Minibinder design against an MpsC domain-containing protein

This site asks a binder to cover exposed leucine, methionine, proline and tryptophan side chains while accommodating the acids and bases interspersed with them, on a surface that is part helix and part loop. The target is the Na+-translocating membrane potential-generating system MpsC domain-containing protein of Candidatus Saccharibacteria.

Target sequence: MPTFITPEVQAKRAANLKETEKRMEELRKNEVSRFFEEGISEFCEEVRKAAINEYLMKGKLPDEICIYDHDLLITSAVANNSECRKELLKELQSLEEKVRDVEFSYTESNPWVATTDPCIVVYFSNNQE

Starting minibinder, 71 residues: MSKKERRRLIRAFLRFLNQQLFETLERMRKRGKSVDSMEEVLDAYKDIIFKIAKEPYFQYKYYEIKRHFVN

All structures and effects on binding described here come from computation, and none from experiment. Each mutant is made from, and compared with, the best design so far, called the parent.

1. When A53→S is introduced, the complex is predicted to be weaker. Neither alanine nor serine at this binder loop position keeps a contact with the target. Nearby, binder E55 gains a salt bridge to target R34, while binder R11 settles against target D71 and approaches the positive charge of R34. These mixed changes do not clearly explain the loss, and alanine stays.

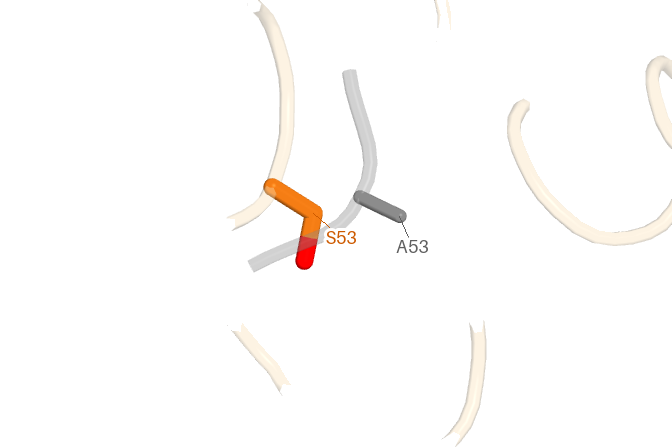
A53→S, with the old side chain gray and the new one orange; target residues are blue in close-ups, but none is near enough to appear here. Throughout, dashed lines are the polar contacts of just the one model drawn; the text goes by what most predictions agree on, which may be fewer bonds.

2. Binding is evaluated for Q19→E, which is predicted to hurt it. In binder helix 1, Q19 only grazes target W112, and glutamate has no lasting contact. Binder R11 also loses its hydrogen bond to the backbone of target H70. That loss, or the cost of a charge near an aromatic surface, may be responsible.

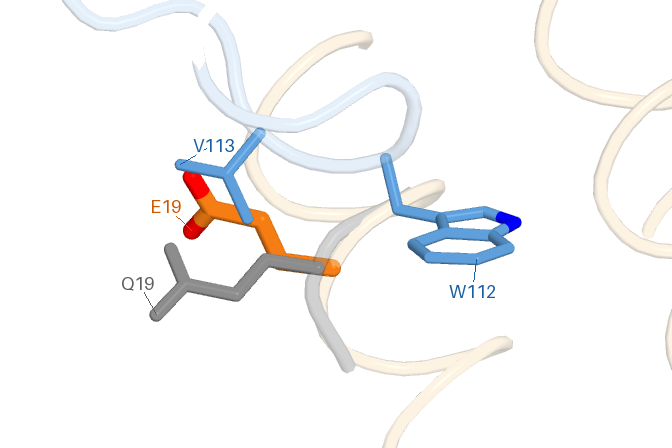
Q19→E, with target W112 and V113.

3. Under the R67→E substitution, interaction with the target is expected to be strongly disfavoured. R67, in binder helix 3, forms a salt bridge with target E21 and lies against M24. The mutant cannot be placed reliably on the target, plausibly because an acid facing E21 turns attraction into repulsion.

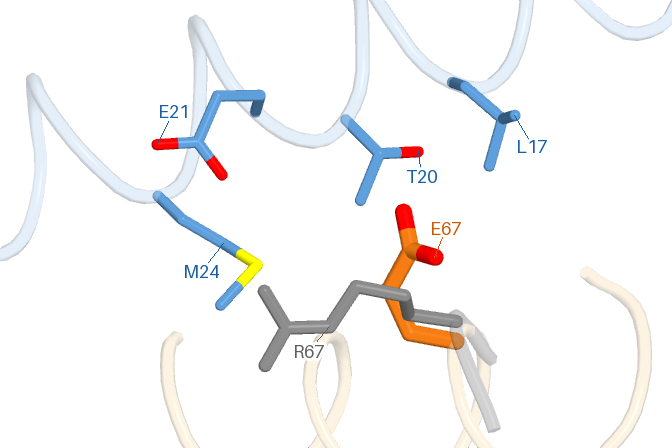
R67→E, with target L17, T20, E21 and M24.

4. Once E39→Q is introduced, the design becomes a tighter binder in the model. This position in binder helix 2 has no stable target contact before or after. Elsewhere, binder E64 no longer sits near the like charge of target E108, and binder R11 moves against target D71 and toward R34. Removing a negative charge may help indirectly, but the contacts leave the cause open. This mutant becomes the parent.

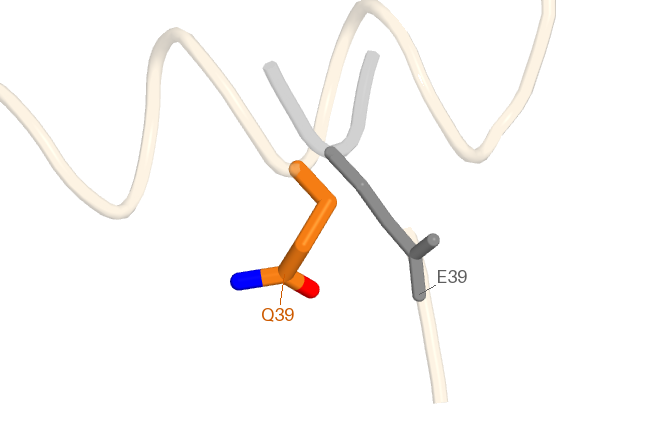
E39→Q, with no target residue close enough to draw.

5. Mutant Y57→R has greatly diminished predicted binding. The tyrosine, in binder helix 3, rests on target loop residues L72 and T75, whereas arginine yields no dependable binding geometry. The leucine and the threonine methyl group probably suit an aromatic ring much better than a charge that needs hydration.

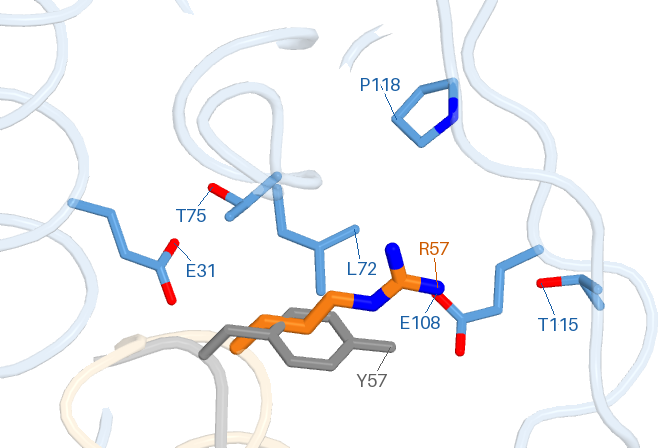
Y57→R, with target E31, L72, T75, E108, T115 and P118.

6. When Y63→I is introduced, the modelled complex is far weaker. Y63 reaches from binder helix 3 across T20, R23, M24 and L27 on the target helix. With isoleucine, the binder's placement becomes uncertain. Hydrophobicity alone seems insufficient, as a short, branched side chain is unlikely to cover what the ring does.

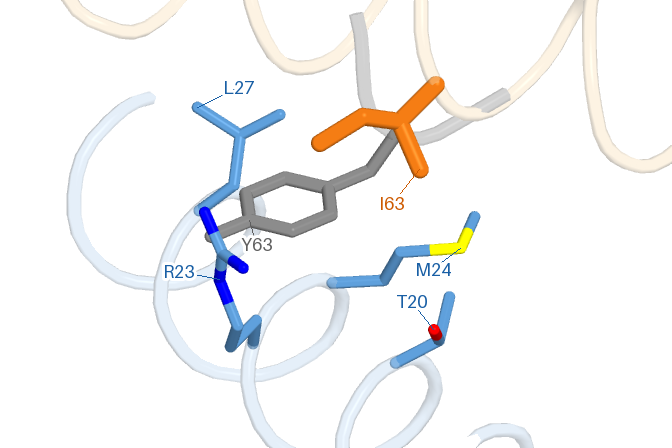
Y63→I, with target T20, R23, M24 and L27.

7. Binding is evaluated for R15→E, and the computed effect is harmful. In the parent, this helix 1 arginine forms a salt bridge with target D117, while glutamate merely brushes A114. Binder R11 switches its salt bridge from target D71 to D117, binder R7 takes over D71, and binder N71 gains a backbone hydrogen bond to target R13. The rearrangement apparently fails to offset the charge reversal.

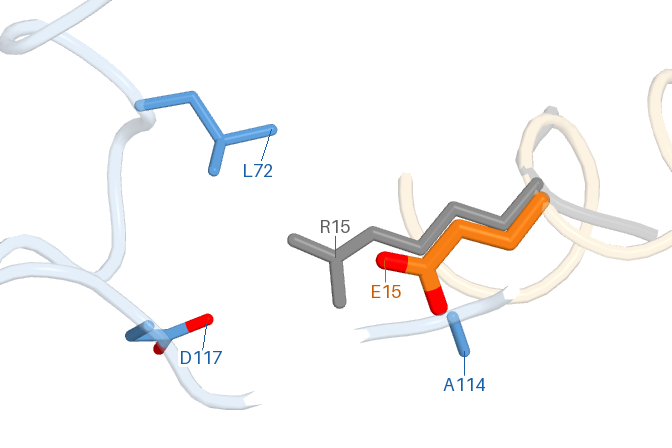
R15→E, with target L72, A114 and D117.

8. Under the R11→F substitution, the interaction is predicted to be essentially unaffected. Phenylalanine in binder helix 1 still lies against target D71 and L72. It gives up the salt bridge to D71 and the hydrogen bond to the H70 backbone, but removes a positive charge near target R34. Binder R7 now approaches R34 and pairs with target E38, while binder E55 leaves L72. Gains and losses may cancel, and the parent keeps R11.

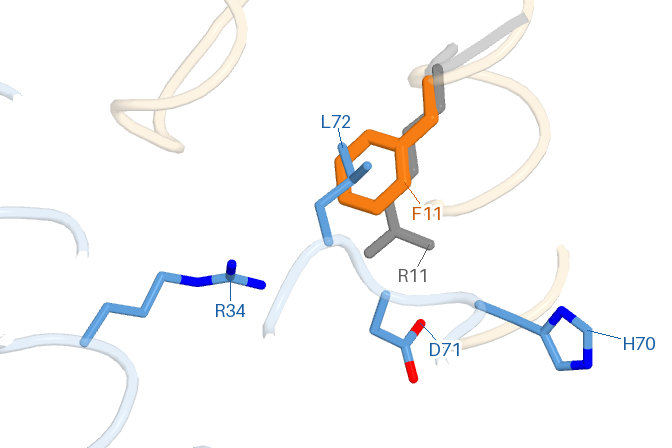
R11→F, with target R34, H70, D71 and L72.

9. Once N71→D is introduced, the design is modelled as neither a tighter nor a weaker binder. Its C-terminal asparagine touches target L17. Aspartate keeps that contact, touches N16, and adds a hydrogen bond to T20 and a backbone hydrogen bond to R13. These bonds may do little more than replace bonds to water. The substitution is not carried forward.

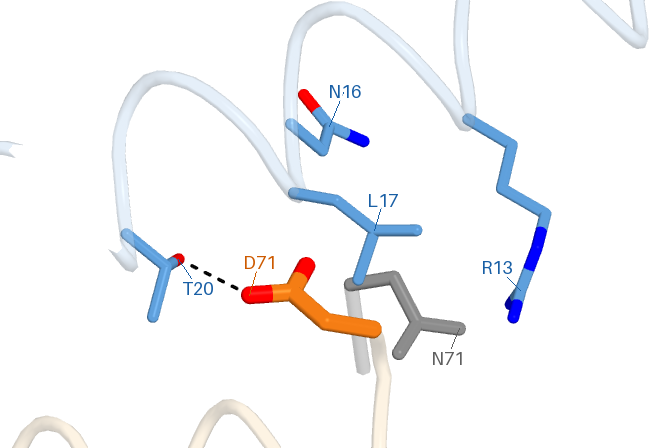
N71→D, with target R13, N16, L17 and T20.

10. Mutant R15→M roughly preserves predicted binding. The binder trades its salt bridge to target D117 for nonpolar contact with L72. Since glutamate fares worse here, the salt bridge appears replaceable if the new side chain offers packing and brings no negative charge toward D117. The parent is unchanged.

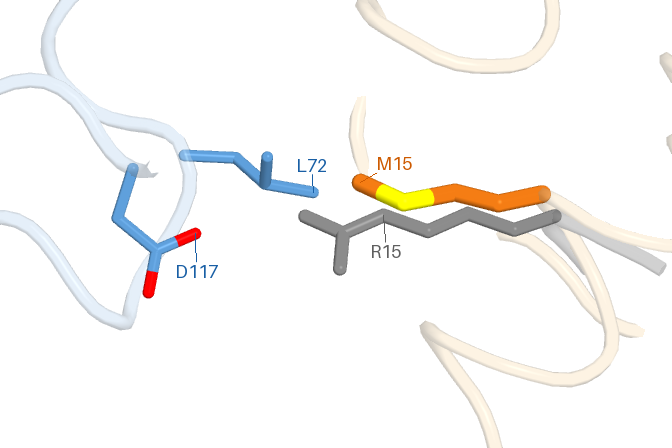
R15→M, with target L72 and D117.

11. When R67→K is introduced, the computed stability of the complex is little different. Lysine keeps the salt bridge to target E21 and leans on that residue in place of M24. Together with the glutamate result, this suggests that positive charge matters more here than the shape of arginine. R67 is retained.

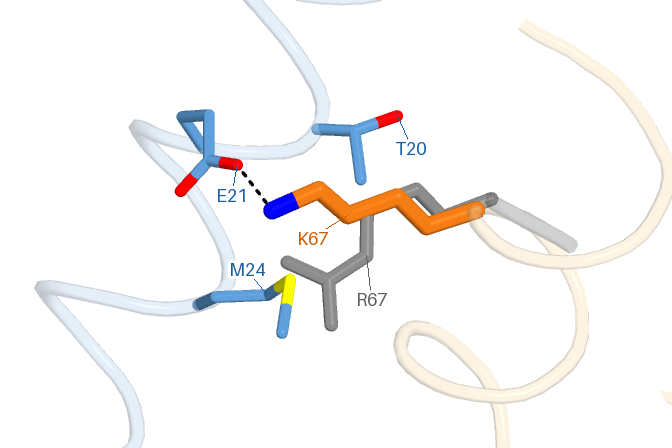
R67→K, with target T20, E21 and M24.

12. Binding is evaluated for P56→A, which is predicted to hurt it severely. P56 begins binder helix 3 and fits against target N30 and E31. The alanine mutant has no trustworthy bound arrangement. Proline may supply both a close fit and a backbone restraint that positions the neighbouring aromatic residues.

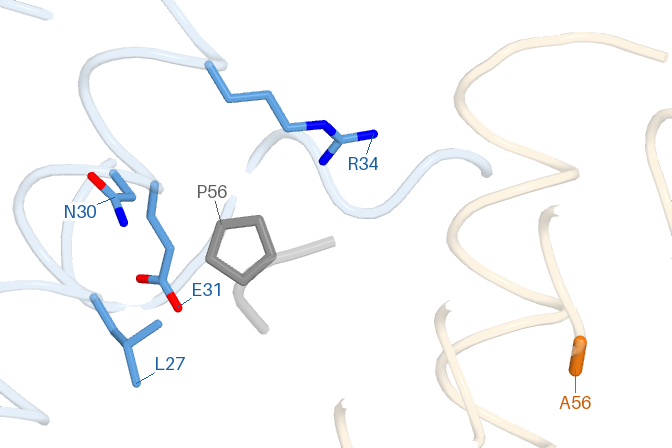
P56→A laid onto the parent's pose, with target L27, N30, E31 and R34.

13. Under the F58→M substitution, interaction is expected to be heavily disfavoured. F58, in binder helix 3, covers target L72, and with methionine the model finds no convincing placement. Both side chains are nonpolar, so the rigid ring probably matters, either for covering L72 or for supporting the binder's own fold.

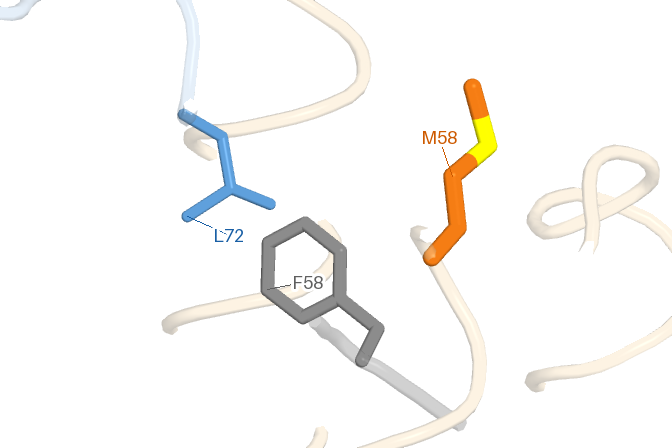
F58→M, with target L72.

14. Once N71→L is introduced, the design is predicted to bind more tightly. The binder's last residue exchanges its contact with target L17 for a backbone hydrogen bond to N16. Elsewhere, binder E64 again lies near target E108, and binder R11 loses its packing against D71. Leucine shows no new hydrophobic contact, so the gain is not well explained, though the terminus may sit more favourably. L71 joins Q39 in the parent.

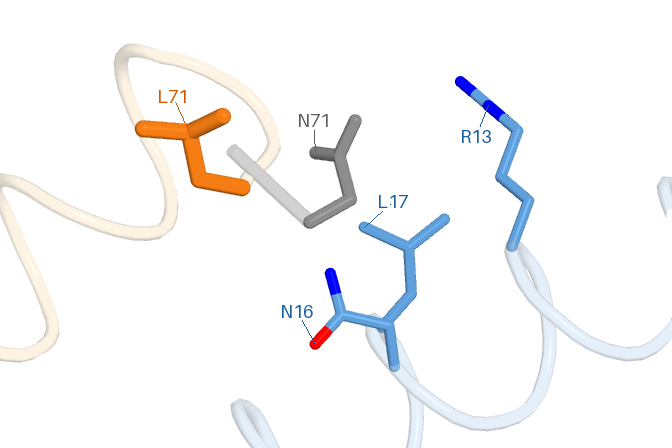
N71→L, with target R13, N16 and L17.

15. Mutant E55→D shows diminished binding in the model. In the binder loop before helix 3, glutamate lies against target L72. The shorter aspartate instead contacts R34 and forms a salt bridge with it, while binder R8 reaches target H70. Coverage of L72 may be worth more than the new ion pair, and E55 stays.

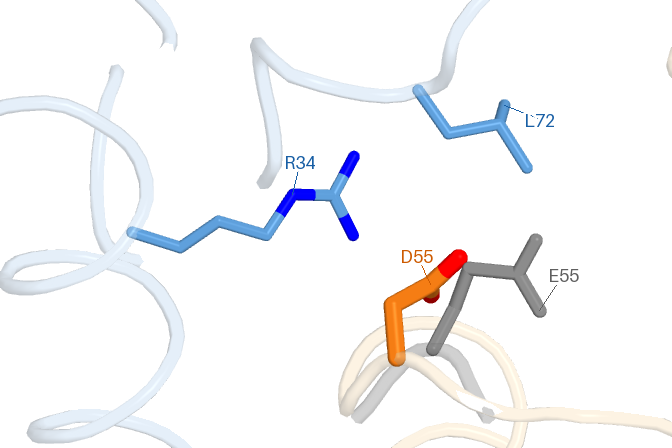
E55→D, with target R34 and L72.

16. When Y60→R is introduced, the predicted complex is tighter. Arginine in binder helix 3 preserves the tyrosine's packing against target M24, L27 and R28. It loses the hydrogen bond to R28 and brings a like charge near it, but gains a salt bridge to E31 and a hydrogen bond to S76. Binder K61 also pairs with target E108, and binder R8 and R11 settle against H70 and D71, respectively. The long side chain seems to retain nonpolar coverage while reaching new polar partners, and the substitution is kept.

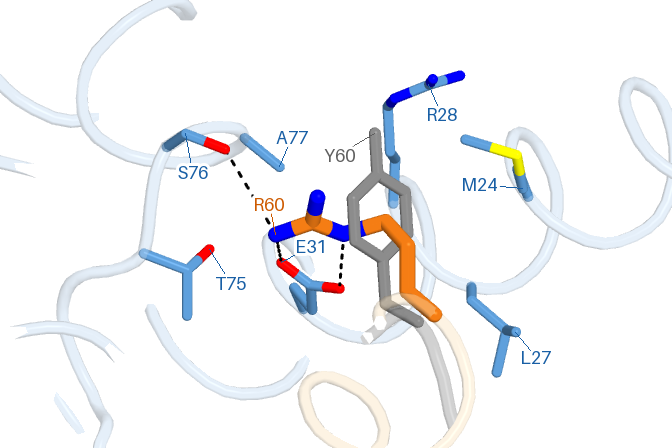
Y60→R, with target M24, L27, R28, E31, T75, S76 and A77.

The best design overall is E39→Q + Y60→R + N71→L. It is predicted to bind far better than the starting design, with a confidently modelled interface.

Final sequence: MSKKERRRLIRAFLRFLNQQLFETLERMRKRGKSVDSMQEVLDAYKDIIFKIAKEPYFQRKYYEIKRHFVL

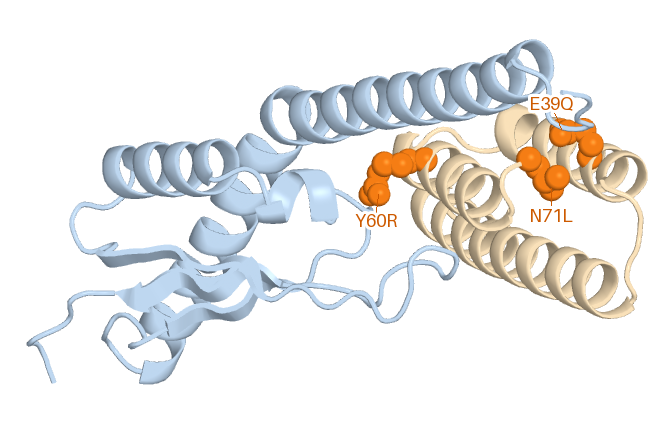
The final complex, with the target pale blue, the binder pale orange and the side chains from E39→Q + Y60→R + N71→L as orange spheres.

The predictions favour a binder whose helix 3 carries the interface, with proline at 56, aromatic rings at 57 and 58 against target L72, and a broad ring at 63 across the target helix. They also favour positive charges facing target acids: arginine at 60 for E31, and arginine or lysine at 67 for E21. At the margins, glutamate is preferred to aspartate at binder position 55, while glutamine at 39 and leucine at 71 help for less clear reasons. Helix 1 tolerates phenylalanine at 11 or methionine at 15. The changes to avoid, on these predictions, are acids at 15, 19 and especially 67, serine at 53, and loss of the proline at 56 or the rings at 57, 58 and 63.